Mutations in a 64-residue minibinder against a methyltransferase

The target is an S-adenosyl-L-methionine-dependent methyltransferase from Phaeoacremonium minimum.

Target sequence: MNSRANQSISLLLGGKLFLAPIKKDVEKVLDVGTGTGIWAIDFADEFENTQVIGTDLSPIQPTWVPPNLKFELDDALQTWSWPEGEFDFVHLRYLFGAIADWGALFKEAFRVCKPGGWVESCEVDPVFLSDDGTTDKEWGIKMWNSLYREGGKKFGRSFCVVEEDLQMPAFKEAGFVDIQHVDYKAGFD

Starting binder sequence: PKFYPELRVVVVSADGDADDLDDELRALIGKTIDIDIDPNSDSAEAIAFRSYIRFVTRRFLGID

Predicted structure:
Amino acid sequence: MNSRANQSISLLLGGKLFLAPIKKDVEKVLDVGTGTGIWAIDFADEFENTQVIGTDLSPIQPTWVPPNLKFELDDALQTWSWPEGEFDFVHLRYLFGAIADWGALFKEAFRVCKPGGWVESCEVDPVFLSDDGTTDKEWGIKMWNSLYREGGKKFGRSFCVVEEDLQMPAFKEAGFVDIQHVDYKAGFD
Amino acid sequence: PKFYPELRVVVVSADGDADDLDDELRALIGKTIDIDIDPNSDSAEAIAFRSYIRFVTRRFLGID
Repeated sequence: MNSRANQSISLLLGGKLFLAPIKKDVEKVLDVGTGTGIWAIDFADEFENTQVIGTDLSPIQPTWVPPNLKFELDDALQTWSWPEGEFDFVHLRYLFGAIADWGALFKEAFRVCKPGGWVESCEVDPVFLSDDGTTDKEWGIKMWNSLYREGGKKFGRSFCVVEEDLQMPAFKEAGFVDIQHVDYKAGFD
Repeated sequence: PKFYPELRVVVVSADGDADDLDDELRALIGKTIDIDIDPNSDSAEAIAFRSYIRFVTRRFLGID
């Protein structure tokens, strides 16, 4: 959806597109919920010999893309259209507020991922935290946080994926082992 | 930073083979990385952070 948000996260990760140890000979990559397609385009430009597929519910992606990249309309919440073991790397970023069942999502990621392949899920909660409790005392921040924490509960699609720890148990339920994570506090005074 | 969103990147192998982790990722696992942004500056980080806030505001609250 928003290329500036994707650029923001890349800057937070030190300019990296991904943290997974992707080998140079990676053959096929899926970008789930590709939005404007910025990540998929950047990946396809960097990995010129890799087939990249970006999927989203909305046809907002550009028509002029690298020759190794294709965008497809697909509903990530349904059974995915690819067979077992299709992809070397499955990338999911910024799906907060859109997923009712993270376990089902990651079961599909597990199914289409090749043995020896990787899945990476990057999420950020749209709430503000503080180490000294200031966010509980500032009315504007308190209201902002309350809206996101409570709003997601009404629709069964949480915005607070990290705070609620929705990724790690869902990966385990899907059959993944040796689940690793890196956390960032990226903010201001 | 005093105020921050928290970001989590989860990386998993389909085979569960953690031995394929590279040295750079191994150095990050188990840590929380602090990134301090001056939101009023012209740095690339500050511009990106303000764009993230606008994105979140527009996408999930419907505020113009």

All structures and outcomes below are computational predictions, and none has been confirmed by experiment.

Round 1. Model output for A14→I with G30→Y is severely impaired binding. Binder A14, in a loop, touches target C113 and hydrogen bonds backbone to backbone with target G117, while binder G30 only grazes target H181. The variant cannot be placed reliably on the target, so its contacts offer no explanation and neither mutation can be singled out.

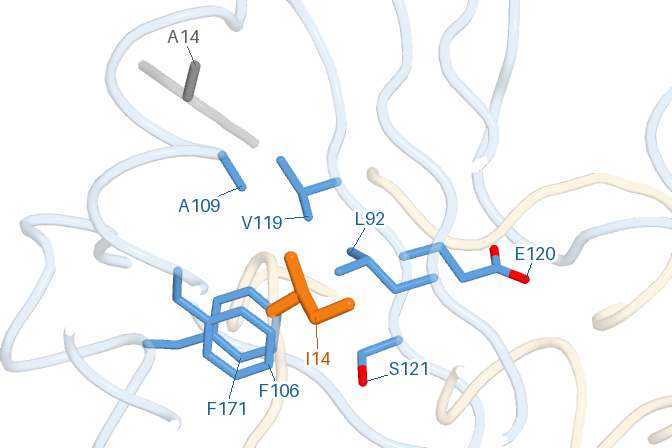
A14→I is overlaid on the parent's pose near target V119, E120 and F171, with the old side chain gray, the new one orange and target residues blue. The close-ups each come from a single predicted structure, whose polar contacts are dashed; the text counts only contacts that most of the models share.

Round 2. Predicted binding after V12→Y, A14→P and R59→H is worse than that of the parent sequence. Binder V12, on the first strand, sits against hydrophobic target V119, F171, F176 and I179, while binder R59 only skims target Y94. Tyrosine may crowd the hydrophobic site, and proline lacks a backbone NH for hydrogen bonding, but the variant's uncertain placement leaves the cause open.

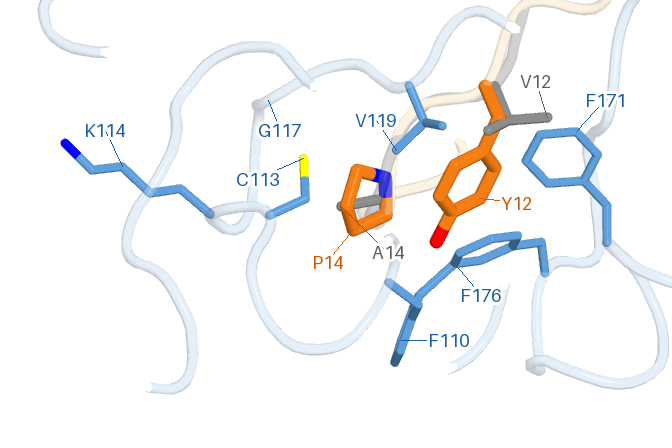
V12→Y and A14→P are shown with target C113, G117, V119 and F171.

Round 3. K2→R likely leaves complex formation unaffected. Near the start of the first strand, the lysine touches target T134 and D189 and makes backbone hydrogen bonds to F188 and D189. Arginine rests against target G187 instead, suggesting that the original contacts are dispensable. The parent sequence is retained.

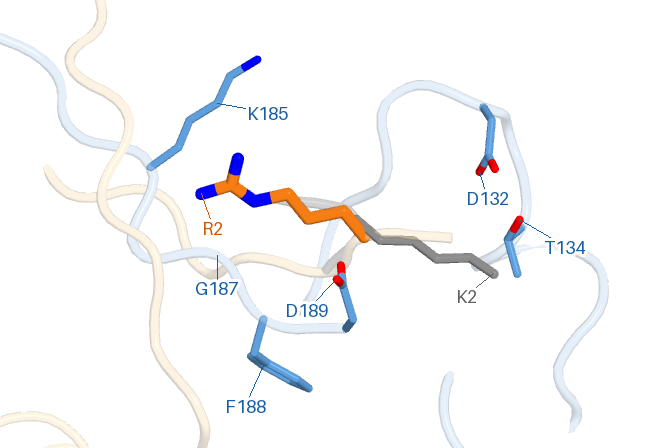
K2→R is shown with target T134, G187, F188 and D189.

Round 4. In terms of predicted binding, Y52→F makes the binder superior to the parent sequence. On the second helix, the tyrosine lies against target V124 and hydrogen bonds to the D125 backbone. Phenylalanine gives up that bond but adds target L12 and F96, and binder I53 reaches target W144. This greasy site apparently prefers a ring without a hydroxyl. The mutation is carried forward.

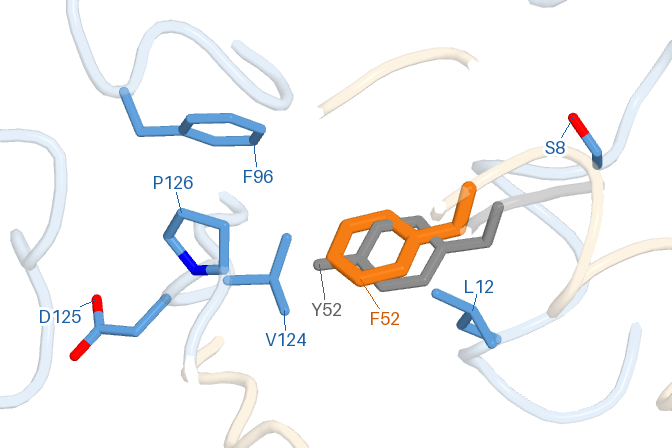
Y52→F is shown with target L12, F96, V124 and D125.

Round 5. For the I37→H variant, the computed strength of binding shrinks. The isoleucine, on the second strand, covers target A186 and G187 and pairs with the G187 backbone. Histidine touches only target F188, and binder I35 also loses target A186. The polar ring probably disturbs the strand pairing.

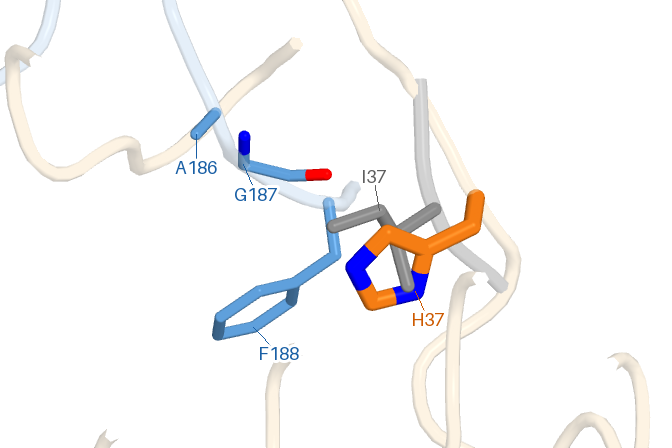
I37→H is shown with target A186, G187 and F188.

Round 6. Model output for R59→E is greatly impaired binding. In the current parent sequence, this arginine on the second helix leans on target F96 and hydrogen bonds to the backbone of Y94 and F96. Glutamate makes no stable contact, and binder I53 and F55 lose target W144 and F96, respectively. A carboxylate cannot donate hydrogen bonds to backbone carbonyls and may be repelled by them.

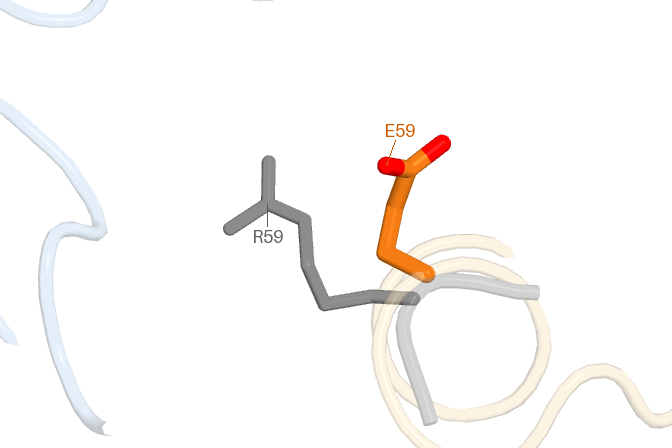
R59→E is shown with the old binder overlaid on the new pose and no target residue near enough to draw.

Round 7. Modelled binding after R8→V is worse than that of the parent sequence. From the middle of the first strand, the arginine forms salt bridges with target D165 and D183. Valine keeps the backbone pairing with target E123 and the contact with V162, but loses H181 and both salt bridges. The missing charge is a plausible cause.

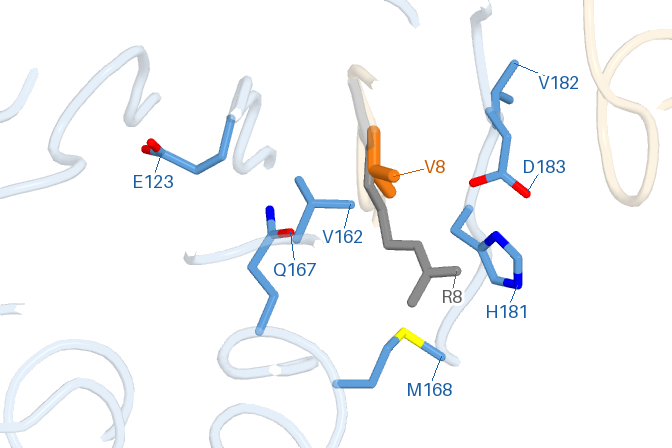
R8→V is shown with target E123, V162, H181 and D183.

Round 8. Y4→F with E24→Q is predicted to disfavor complex formation. Binder F4 preserves the tyrosine's packing but cannot hydrogen bond to target D131. On the first helix, binder Q24 reduces a salt bridge with target K16 to a hydrogen bond. Either change could be responsible.

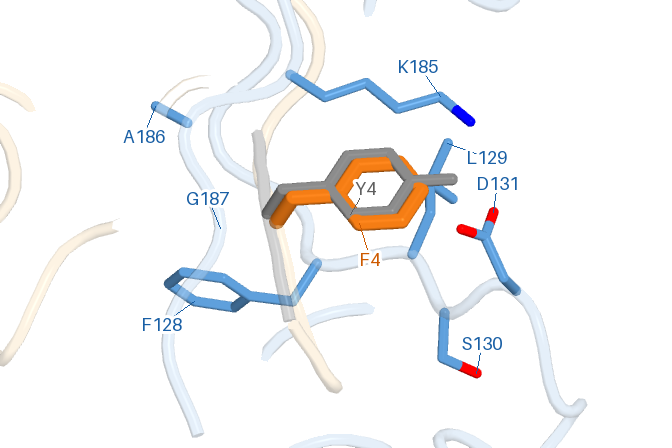
Y4→F is shown with target L129, S130, D131 and K185.

Round 9. In terms of modelled binding, R8→Q makes the binder inferior to the parent sequence. Glutamine retains target V162 and H181 and hydrogen bonds to Q167 and D183, but forms no salt bridges. Since both nonpolar and neutral polar replacements fall short, the target's aspartates appear to call for a positive charge.

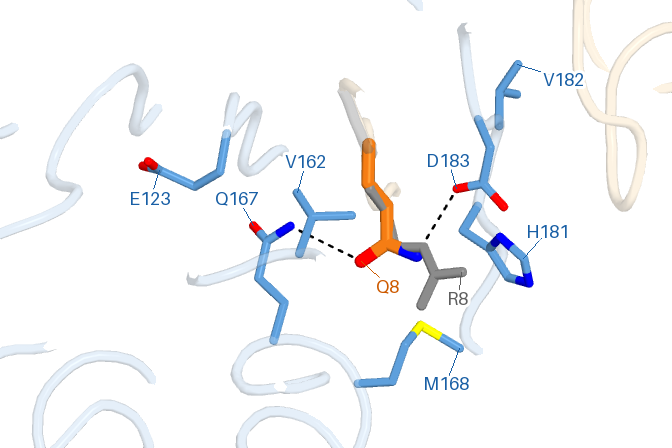
R8→Q is shown with target V162, Q167, H181 and D183.

Round 10. For the F3→I and P5→L variant, the predicted strength of binding grows. Binder I3 trades target S130, E138 and I141 for F128 and T134, while binder L5 adds target V124 to the proline's contact with F128. Both keep their backbone pairing. Aliphatic side chains may fit this surface better, and leucine suits a strand better than proline does, but their contributions cannot be separated. Both mutations enter the parent sequence.

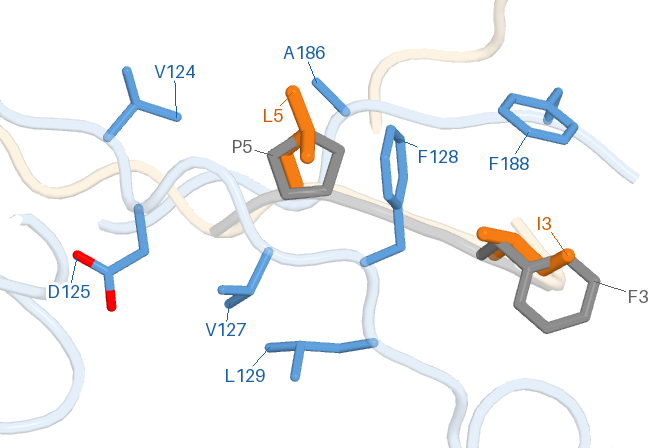
F3→I and P5→L are shown with target V124, F128, A186 and F188.

Round 11. Model output for A14→K is essentially unaltered binding. Lysine keeps the alanine's contacts, adds target F110 and P115, and hydrogen bonds to the backbone of F110 and C113. The position evidently accommodates a long, flexible side chain, though the extra contacts bring no clear benefit. The mutation is not kept.

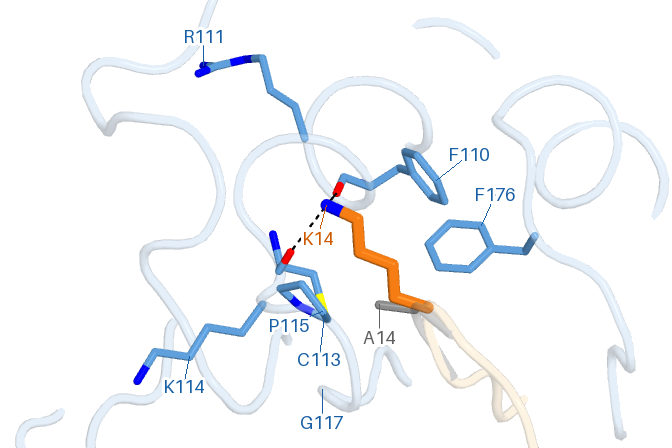
A14→K is shown with target F110, C113, P115 and G117.

Round 12. Predicted binding after L7→Y, D15→N and I35→A is worse than that of the parent sequence. Binder Y7, on the first strand, adds target L12, Y94 and A186 to the leucine's V124 and Y184. Binder N15 loses a loop hydrogen bond to target G116. Binder A35 keeps its strand pairing but no longer reaches target L12, L13, Y184 or A186. This lost hydrophobic packing may matter, although no mutation is isolated.

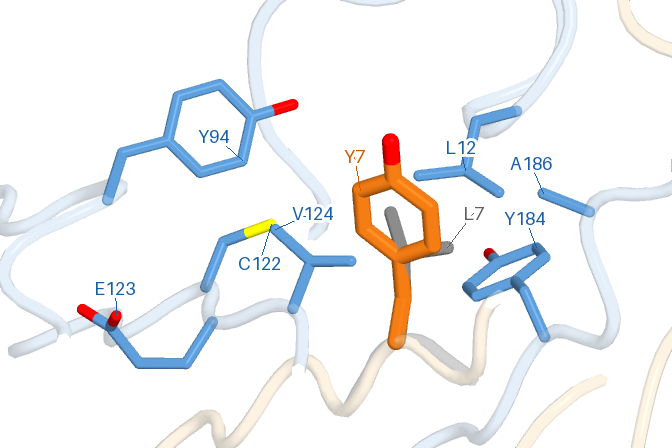
L7→Y is shown with target L12, Y94, V124 and Y184.

Round 13. L7→M likely leaves complex formation unaffected. Methionine retains target V124 and Y184 and extends to L12, L13 and C122. Either flexible or branched hydrophobic packing seems adequate here, and the parent sequence is unchanged.

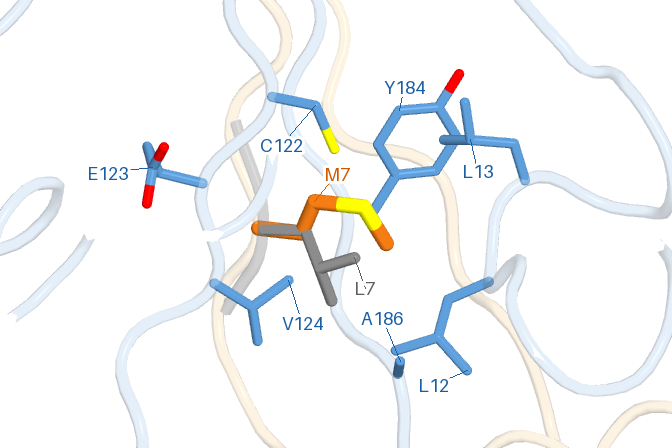
L7→M is shown with target L12, L13, C122, V124 and Y184.

Round 14. In terms of computed binding, E6→K with A14→K leaves the binder on par with the parent sequence. Binder K6 replaces a like-charge approach to target D183 with a salt bridge, and binder K14 again bonds to the backbone of target F110 and C113. Binder R59 meanwhile loses its hydrogen bonds to target Y94 and F96, which may offset any gain. Neither mutation is adopted.

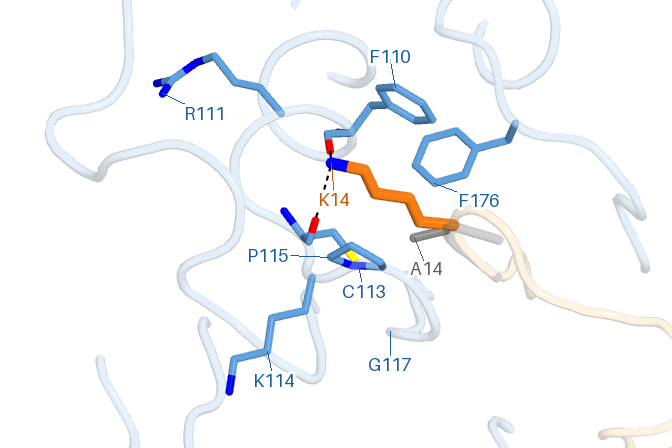
A14→K is shown with target F110, C113 and G117.

Round 15. For the T57→S and D64→N variant, the predicted strength of binding persists. On the second helix, the threonine only brushes target W144 and Y148, whereas serine settles against W144. The binder's last residue makes no lasting contact in either form. Both positions appear peripheral, and the parent sequence stands.

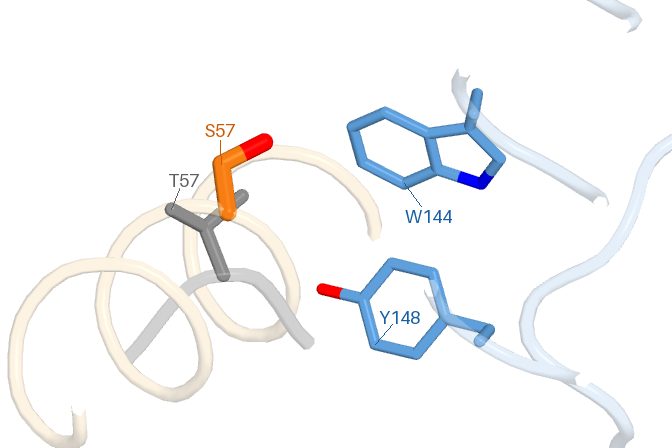
T57→S is shown with target W144 and Y148.

Round 16. Model output for E6→K, L7→M and I63→L is improved binding. Binder K6 again forms a salt bridge with target D183, binder M7 adds target L12, L13 and C122, and binder position 63 has no stable contact before or after. Charge pairing and fuller packing may act together, but each came without a gain in an earlier round, so the contacts do not fully explain the result. All three mutations are kept.

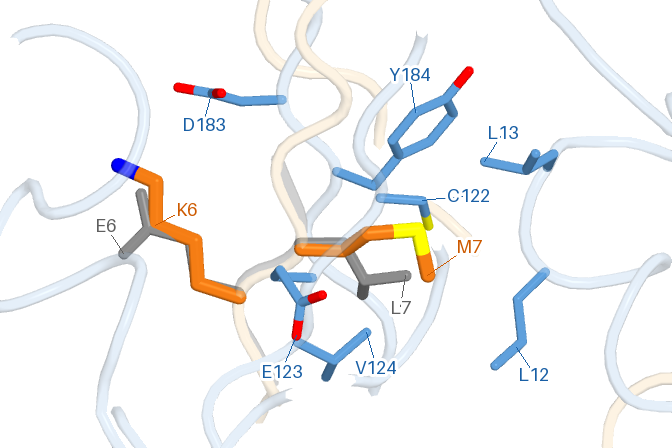
L7→M and E6→K are shown with target L12, L13, C122 and D183.

The best design overall carries F3→I, P5→L, E6→K, L7→M, Y52→F and I63→L. It has a confidently modelled interface and is predicted to bind far better than the starting binder.

Final binder sequence: PKIYLKMRVVVVSADGDADDLDDELRALIGKTIDIDIDPNSDSAEAIAFRSFIRFVTRRFLGLD

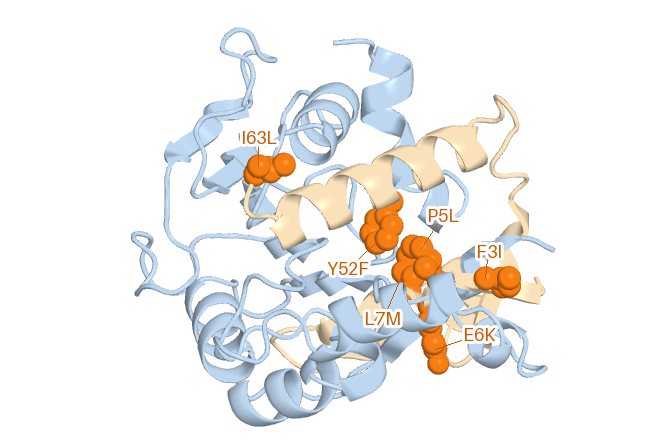
The final complex is shown with the target pale blue, the binder pale orange and the mutated side chains as orange spheres.

The predictions favor a binder whose first strand pairs with two target segments, roughly G117 to L129 and Q180 to F188, with its second strand pairing along D183 to G187. The best model has aliphatic residues at binder positions 3 and 5, leucine's role at 7 filled by methionine, and valine at 12. Binder R8 appears to need its positive charge for target D165 and D183, and lysine at 6 complements the same patch, though it helps only in combination. On the second helix, the predictions favor phenylalanine at 52 against target F96 and V124, and arginine over glutamate at 59. Binder positions 2, 57 and 64 tolerate the conservative changes tried, and 14 accepts lysine.

The clearest changes to avoid are an acidic residue at binder position 59, valine or glutamine at 8, and histidine at 37. With less certainty, since they were changed only in groups, the predictions also favor keeping binder Y4, V12, D15, E24, G30 and I35, and avoiding isoleucine or proline at 14.